Side-chain swaps in a nanobody against a phage tail assembly protein

The starting design is a 120-residue nanobody (VHH) with no reliably defined position on its target, a phage tail assembly protein. All structures and changes in binding described here are computed predictions, and none has been measured.

Target sequence: MNAVIDPKEFDAAQAAAAKAAAAADPYTYTHKLQKPLDYEGKHYESLTFNWGKLTGNDSIAIEAELTALNQPVIIPSMSAGYLIRMACRACTEPIGVDVIGAMSIRDYNTIRTKARNFLLRSDL

Starting nanobody: QVQLQESGGGSVQAGGSLRLSCVASGSSISNYFVDWYRQAPGKQRELVAGISDYGRTDYGDFVKGRFTISRDNAKNTVYLQMDSLKPEDTAVYYCAADPWLATENSDPYWGHGTQVTVSS

Modelled complex:
């Protein structure tokens, strides 16, 4: 007996399995800018943040940077300077704080809040 | 989707206490980070306290140990215990729920607010 599977049905099943596997990553956040940004010759419509790639070395580096700017961090989850640098280091595109600072205030506040929520999650 | 309803506001003398409740319906509050915000007339809305889905908390600097946020997932409720109240605490208090596992933008779900008035 030779059962021939329709190639479309086979491809659809594989695509569904791949999508389910990708959706299992709770440490990734994609932010679609409410107001797309053109900044220094680049156009941004969305940014993806991989919070899970951050380590203690990132936190140490952020705190050292802010100390050098005379803005020492007391509570990371309440420090805008810490949170936006954390977001930059988590972003899949190489961006600096100047890109985040050029966003609309609504986009800025949403990204900052998502970074804060990641720090507060106890299962890291 | 979750709906939030605040209660427990009212008028109190300086030095008094109030306990605010934020009751959720339509979904389990255990899936959300929950914050309390406040807004006084003519001022910007400011973060008072937050509690993660696993119970970790943070507080605005002005709280100075006077307020305590807590959650009771069995009652689908988040509380804000406010002690040693000052006239400066007079504001409308709002709870907001933010889904932790959202992989794309989502706005927080907001309650309608409850008035707190502290007389000197």
């Amino acid at each position: 007996m030779n059962a021939v599977i329709d190639p479309k049905e086979f491809d659809a099943a594989q695509a569904a399995a791949a999508k389910a596997a990708a959706a299992a990553d709770p440490y990734t956040y994609t932010h679609k800018l409410q107001k797309p940004l053109d900044y220094e010759g680049k156009h941004y419509e969305s940014l993806t943040f991989n919070w899970g790639k951050l380590t203690g070395n990132d936190s140490i580096a952020i705190e050292a940077e802010l100390t050098a700017l005379n803005q020492p961090v007391i509570i990371p989850s309440m420090s805008a300077g810490y949170l936006i640098r954390m977001a930059c280091r988590a972003c899949t595109e190489p961006i600096g704080v100047d890109v985040i600072g050029a966003m609309s205030i609504r986009d800025y506040n949403t990204i900052r809040t998502k970074a804060r929520n990641f720090l507060l999650r106890s299962d890291l | 989707q979750v709906q939030l309803q605040e209660s427990g506001g009212g008028s109190v003398q300086a030095g008094g206490s109030l306990r605010l409740s934020c009751v959720a319906s339509g979904s389990s509050i255990s899936n959300y980070f929950v914050d309390w915000y406040r807004q006084a007339p003519g001022k910007q809305r400011e973060l008072v306290a937050g509690i993660s889905d696993y119970g970790r908390t943070d507080y605005g600097d002005f709280v100075k140990g006077r307020f305590t946020i807590s959650r009771d997932n069995a009652k689908n409720t988040v509380y804000l215990q406010m002690d040693s109240l000052k006239p400066e605490d007079t504001a409308v208090y709002y709870c907001a729920a933010d889904p932790w596992l959202a992989t794309e933008n989502s706005d927080p779900y907001w309650g309608h607010g409850t008035q707190v008035t502290v007389s000197s």

Residues are numbered sequentially along each chain, without an antibody numbering scheme, and belong to the nanobody unless marked as the target's. CDR1, CDR2 and CDR3 are its three binding loops. Each mutant is made from the running best and compared with it.

1. What do Asp35Ser in CDR1 and Ser52Thr and Tyr59Ile in CDR2 do to the starting design, where none of these residues has a definite partner? Predicted affinity stays about level. The nanobody still has no settled position, so contacts cannot explain the result, and the starting design remains the running best.

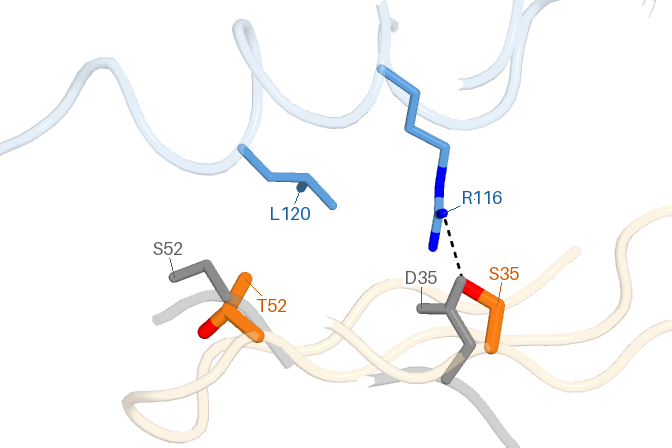
Ser52Thr and Asp35Ser near target Arg116 and Leu120, with old side chains gray, new ones orange and target residues blue. These views use one predicted model apiece and draw its polar contacts as dashes; the text follows the consensus of the predictions, so the two can differ.

2. How do Ser52Gln and Tyr54Ile in CDR2 fare alongside Asn105Phe in CDR3, again with no established contacts to begin from? Predicted affinity falls. The placement stays uncertain, and the loss cannot be traced to any one swap.

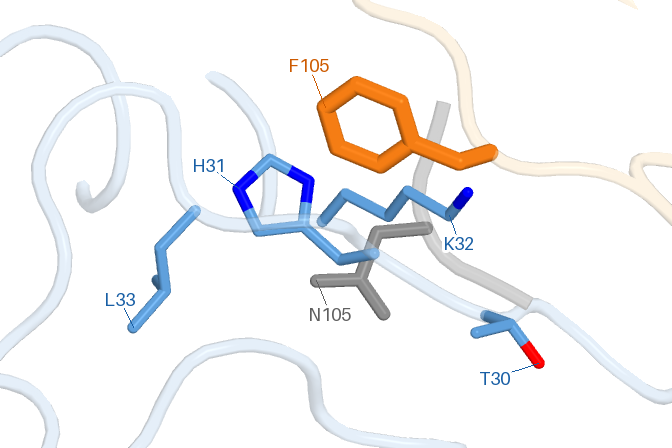
Asn105Phe near target Thr30, His31 and Lys32, with the earlier nanobody overlaid on the mutant.

3. What follows from Thr103Asp, which puts a negative charge at a CDR3 position with no known partner? The mutant falls in predicted affinity and is set aside. It has no dependable pose from which to read a cause.

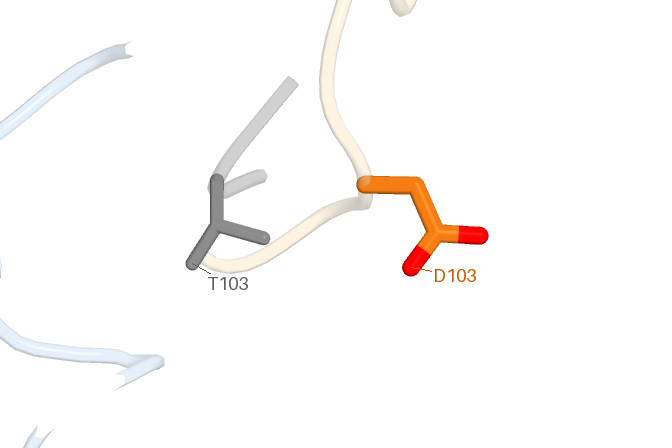
Thr103Asp in an overlay of the two nanobodies, with no target residue near enough to draw.

4. What happens with Tyr54His, which gives CDR2 a smaller ring in place of a tyrosine whose contacts are undefined? Predicted affinity rises, and this becomes the running best. The nanobody now takes a definite position, with His54 lying against target Arg121 and hydrogen bonding to it. That contact may help anchor the loop, though it does not explain the advantage over tyrosine, which can also form such bonds.

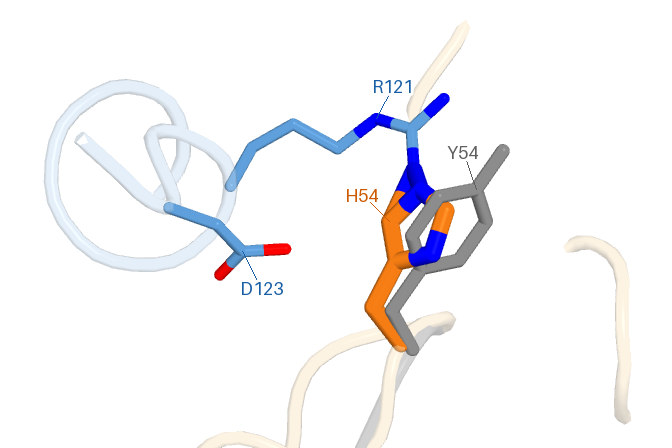
Tyr54His beside target Arg121 and Asp123, with the earlier nanobody overlaid on the mutant.

5. What comes of combining Phe33Leu, Asp58Trp and Trp100Tyr, one in each loop? Phe33 rests on target Asn117 and Arg121, and Trp100 on that same arginine. Asp58 forms a salt bridge with target Arg116, hydrogen bonds to target Ser77 and touches target Met78 and Leu120. Predicted affinity falls sharply, and the defined pose is lost. Putting a bulky ring in place of a small, well-paired acid is a plausible cause, although that swap is not tested alone.

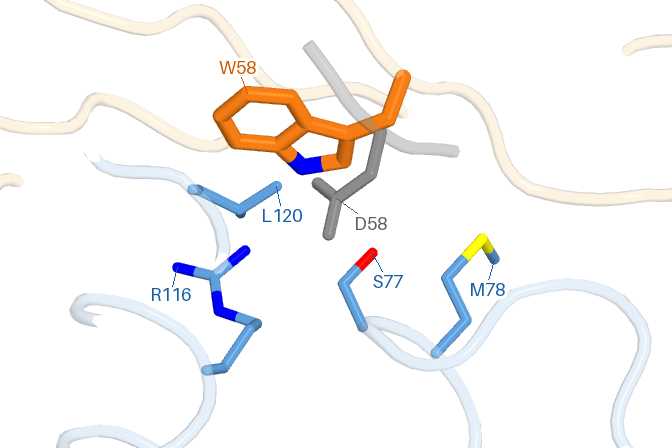
Asp58Trp among target Ser77, Met78, Arg116 and Leu120.

6. How does Phe33Leu fare with His54Arg and Leu101Gly? Phe33 contacts target Asn117 and Arg121, His54 bonds to that arginine, and Leu101 in CDR3 only grazes target Ala18. Predicted affinity rises sharply, and all three swaps are carried forward. Leu33 stays on target Asn117, Gly101 brushes target Pro26, and Arg54 sits near target Arg121 despite their like charges. Ser52, Arg56 and Asp98 gain contacts with target Arg121, Leu120 and Thr113, respectively. Smaller residues at 33 and 101 may let the loops settle closer, but the credit belongs to the set.

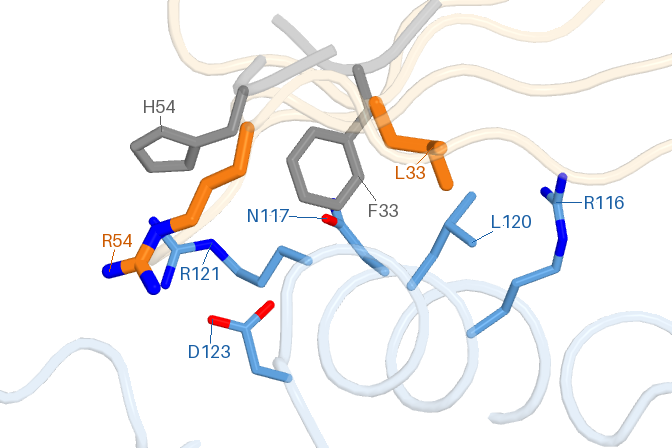
Phe33Leu and His54Arg with target Arg116, Asn117, Leu120, Arg121 and Asp123.

7. What does Ser106Asp do in CDR3, where serine hydrogen bonds to target Lys114 through both backbone and side chain? Predicted affinity falls. Asp106 keeps only the backbone bond and lies against target Tyr29, forming no salt bridge with the lysine. Partly shielding a charge from water without giving it a partner is a likely cost.

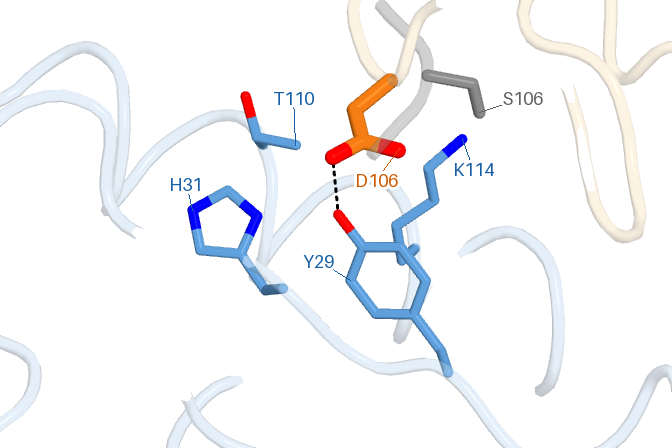
Ser106Asp near target Tyr29, His31, Thr110 and Lys114.

8. What is the effect of Pro99Arg, at a CDR3 proline whose backbone hydrogen bonds to target Asn117? A rise in predicted affinity makes this the running best. Arg99 itself only skims target Lys114 and Asn117. Farther along, Glu104 meets target Thr30, Pro108 meets target Thr110, and the Ser106 backbone bonds to target Tyr29, while Asn105 leaves target His31. Removing the rigid proline may allow the whole loop to fit better.

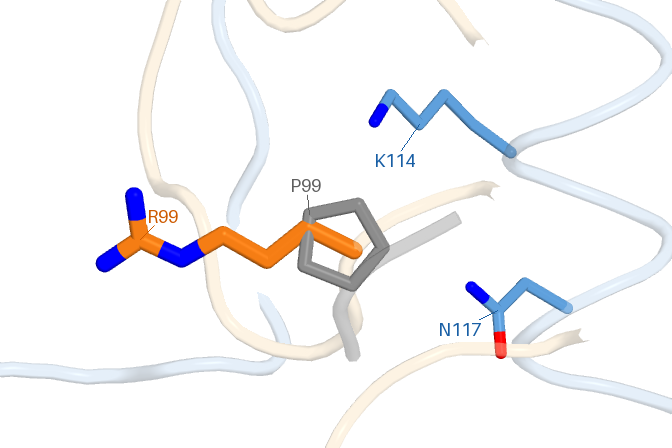
Pro99Arg beside target Lys114 and Asn117.

9. What about Ser106Ala, which removes the hydroxyl that bonds to target Lys114? Predicted affinity is essentially unchanged, and the running best keeps serine. Ala106 preserves the backbone bonds to target Tyr29 and Lys114, and Thr103 picks up target Ala24. The hydroxyl appears dispensable, suggesting that aspartate's earlier penalty comes from its charge or size.

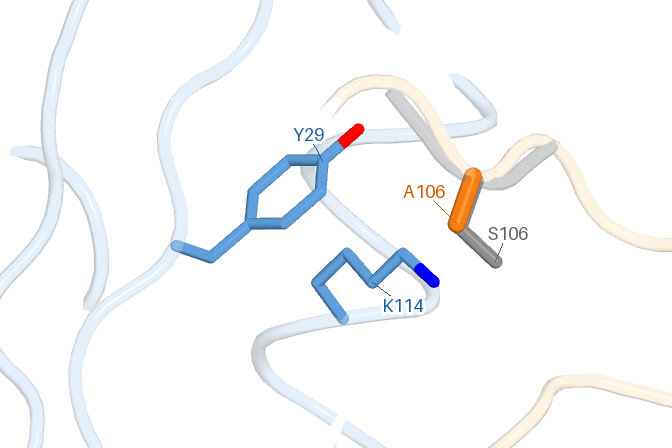
Ser106Ala with target Tyr29 and Lys114.

10. How does the design respond to Asp35Ile, Tyr59Pro and Asp107Tyr? Asp35 forms a salt bridge with target Arg116, and Tyr59 lightly touches target Ile75 and Met78. In CDR3, Asp107 pairs with target Arg106 and hydrogen bonds to target Thr110. Predicted affinity falls steeply, leaving no reliable placement. Two charge pairs are removed at once and proline may distort the CDR2 backbone, but these effects cannot be separated.

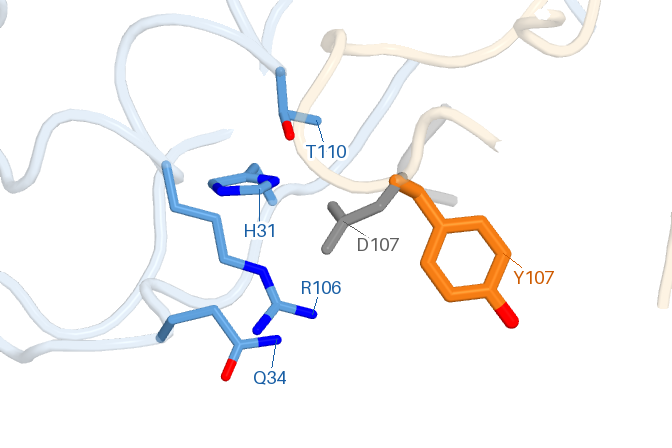
Asp107Tyr near target His31, Gln34, Arg106 and Thr110, with the mutant overlaid on the earlier pose.

11. What happens when Asp107Ser alone replaces the acid that engages target Arg106 and Thr110? There is little change in predicted affinity, and the swap is not kept. Ser107 makes only a glancing contact with target Thr110, and Pro108 no longer rests on that threonine. The salt bridge seems to add little overall, perhaps because water competes for both charges.

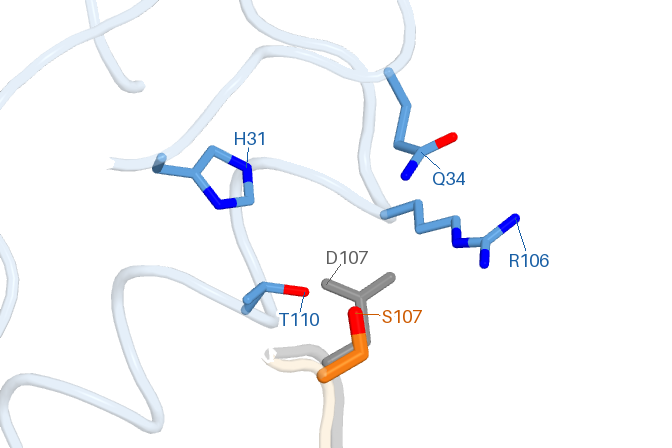
Asp107Ser near target His31, Gln34, Arg106 and Thr110.

12. What does Asn105Asp change? Asn105 bonds backbone to backbone with target Thr30, and also lies against target Lys32 and hydrogen bonds to its backbone. Predicted affinity holds about steady, so asparagine stays. Asp105 reproduces these contacts, although Glu104 slips off target Thr30. The similar shapes of the two side chains probably matter more here than their charge.

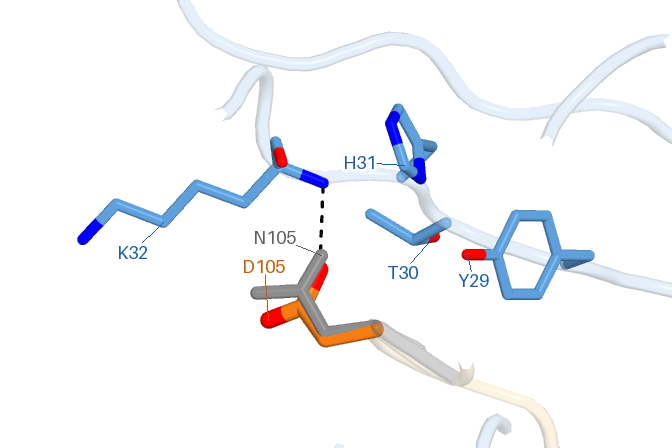
Asn105Asp alongside target Tyr29, Thr30, His31 and Lys32.

13. How does Asp107Ala fare, with a methyl group replacing the side chain bonded to target Arg106 and Thr110? Predicted affinity falls a long way. Ala107 just brushes target Thr110, as serine does, so local contacts do not explain the difference. Elsewhere, Leu33 leaves target Arg116, and target Asn117 loses its contact with Trp100 and its bond to the Asp98 backbone, while new contacts form around target Leu120, Arg121 and Asp123. A small polar residue at 107 may help keep the wider interface aligned.

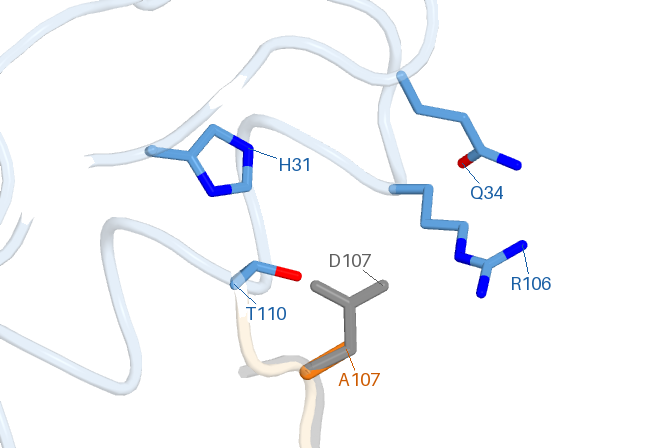
Asp107Ala near target His31, Gln34, Arg106 and Thr110.

14. What results from Leu33Met, Asp98Gly and Gly101Pro together? Leu33 rests on target Arg116 and Asn117, and Gly101 grazes target Pro26. Asp98 in CDR3 touches target Thr113, forms a salt bridge with target Lys114 and hydrogen bonds to target Asn117 through backbone and side chain. The result is a large fall in predicted affinity. Met33 reaches target Asn117, Leu120 and Arg121, and Pro101 sits against target Pro26, but Gly98 holds no lasting contact. Losing the aspartate's network is the likeliest cause, though the other swaps may contribute.

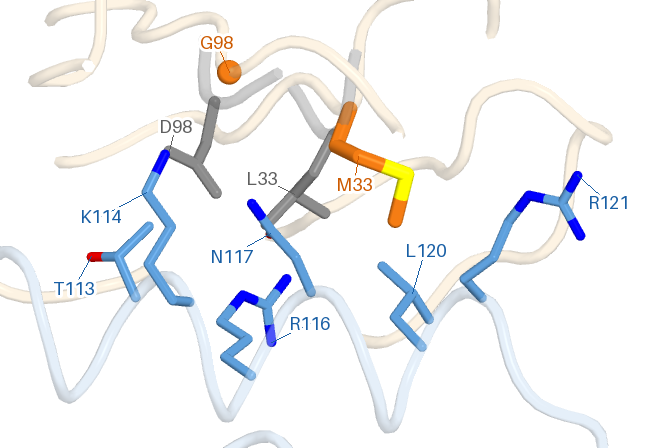
Leu33Met and Asp98Gly with target Thr113, Lys114, Arg116, Asn117, Leu120 and Arg121.

15. What do Arg99Asp, Asn105Ser and Ser106Asp do to CDR3? Arg99 skims target Lys114 and Asn117, Asn105 bonds to target Thr30 and Lys32, and Ser106 to target Tyr29 and Lys114. Predicted affinity falls heavily. Asp99 remains marginal, Ser105 disengages, and Asp106 now bonds to target Tyr29, His31 and the backbone of target Lys32. The loop seems to rearrange, and its new hydrogen bonds may not repay those lost, which include the one from the Asp98 backbone to target Asn117.

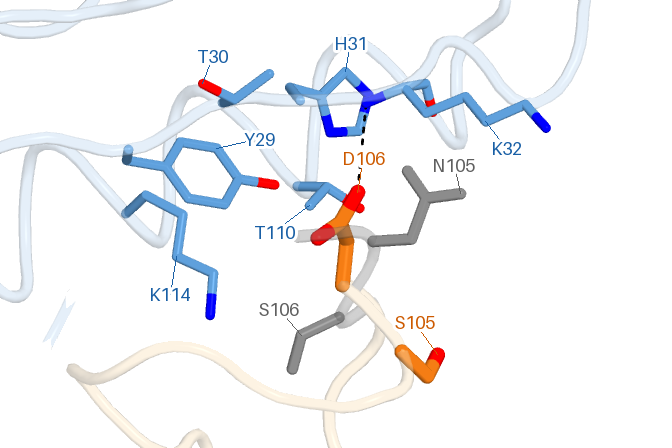
Ser106Asp and Asn105Ser near target Tyr29 through Lys32, Thr110 and Lys114.

16. What is the combined effect of Asp35Glu, Asp58Glu and Glu104Lys? Both aspartates pair with target Arg116, Asp58 also engages target Ser77, Met78 and Leu120, and Glu104 lies on target Thr30. Predicted affinity falls far below that of the running best. Glu35 keeps its salt bridge and Lys104 still meets the threonine, but Glu58 retains only target Leu120. Position 58 probably needs aspartate's short reach as well as its charge, although three swaps leave the blame uncertain.

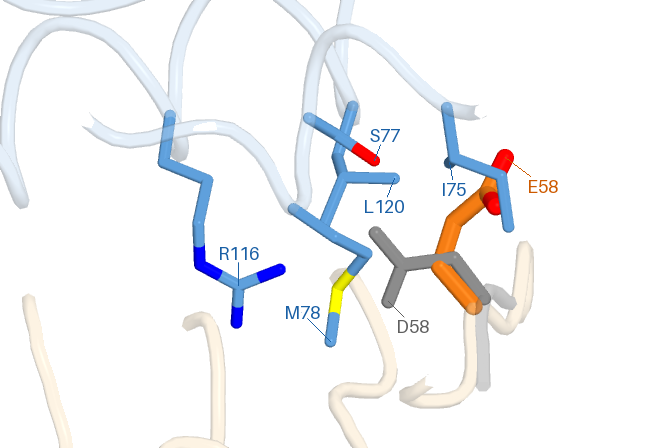
Asp58Glu among target Ile75, Ser77, Met78, Arg116 and Leu120.

17. What if Leu33Phe, Arg54Tyr and Gly101Leu restore three starting residues? In the running best, Leu33 contacts target Arg116 and Asn117, Arg54 lies along target Arg121 and forms a salt bridge with target Asp123, and Gly101 brushes target Pro26. Predicted affinity falls sharply. Phe33 sits on target Asn117, Leu120 and Arg121, Tyr54 hydrogen bonds to that arginine but cannot replace the salt bridge, and Leu101 finds no steady partner. Ser52, Asp98 and Glu104 each lose a contact, consistent with the restored trio seating the loops less well.

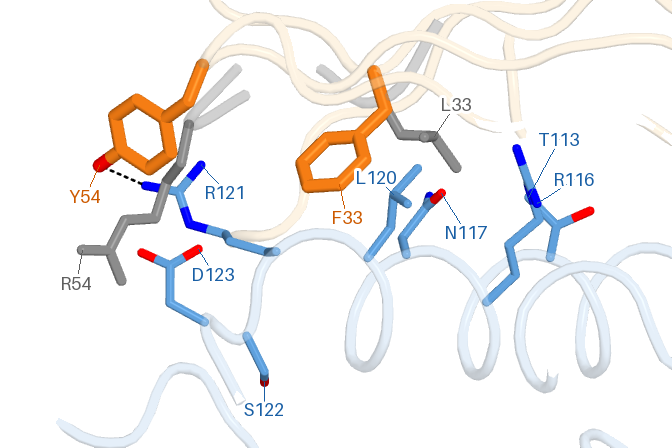
Leu33Phe and Arg54Tyr near target Arg116, Asn117, Leu120, Arg121 and Asp123.

18. What does Arg56Lys do in CDR2, where arginine leans on target Leu120? Predicted affinity scarcely moves, and arginine is retained. Lys56 keeps the leucine contact and adds a salt bridge with target Asp123. That pair, near the end of the target chain, may be too mobile or exposed to contribute much.

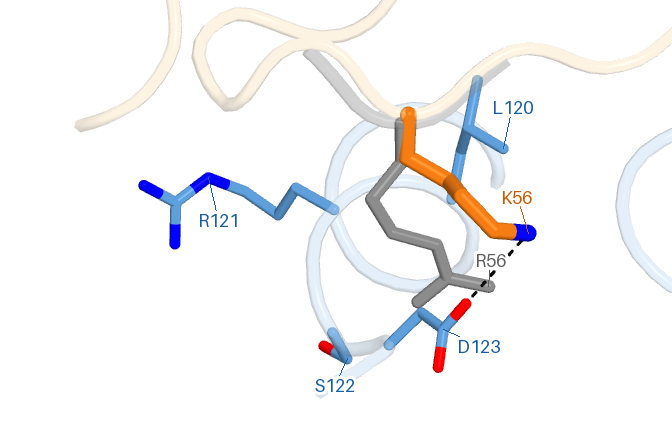
Arg56Lys beside target Leu120, Arg121, Ser122 and Asp123.

The best design overall is mutant 8, whose predicted affinity is far above that of the start and whose interface is modelled with confidence. Relative to the start, it carries Phe33Leu, Tyr54Arg, Pro99Arg and Leu101Gly.

Final nanobody: QVQLQESGGGSVQAGGSLRLSCVASGSSISNYLVDWYRQAPGKQRELVAGISDRGRTDYGDFVKGRFTISRDNAKNTVYLQMDSLKPEDTAVYYCAADRWGATENSDPYWGHGTQVTVSS

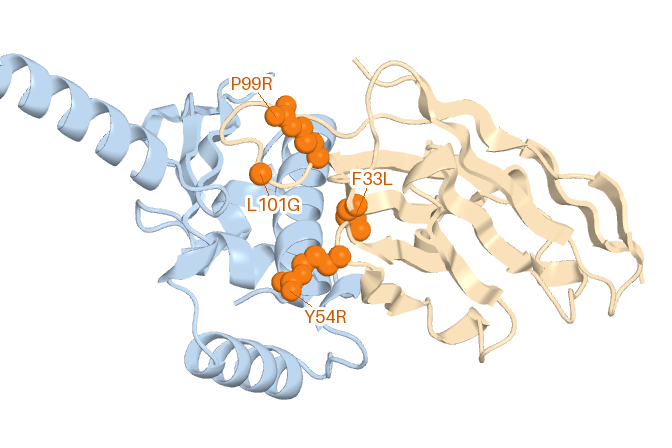
The whole final complex, with the target pale blue, the nanobody pale orange and side chains that differ from the start as orange spheres.

The predictions favor a binder that meets the target's positively charged helical surface, from Arg106 to Arg121, with precisely placed short acids. Asp35 and Asp58 share target Arg116, Asp98 engages target Lys114 and Asn117, and Asp53 pairs with target Arg121. Nonpolar contacts surround them: framework Leu47 covers target Met78 and Arg116, and Trp100 lies among target Pro26, Tyr27, Asn117, Phe118 and Arg121. Support for these positions comes from modelled contacts and, for some, combined swaps, so their individual worth is uncertain.

The predictions also favor Leu33, Arg54 and Gly101 as a set, and arginine over proline at 99, with CDR3 making backbone bonds along the target strand around Thr30. Position 105 accepts asparagine or aspartate, 106 a small neutral residue, 107 aspartate or serine, and 56 arginine or lysine. They argue against aspartate at 106 and alanine at 107 and, less directly, against enlarging Asp58 or removing the Asp98 side chain. An added salt bridge or hydrogen bond does not by itself raise predicted affinity, so each swap is best judged by how the whole interface fits afterward.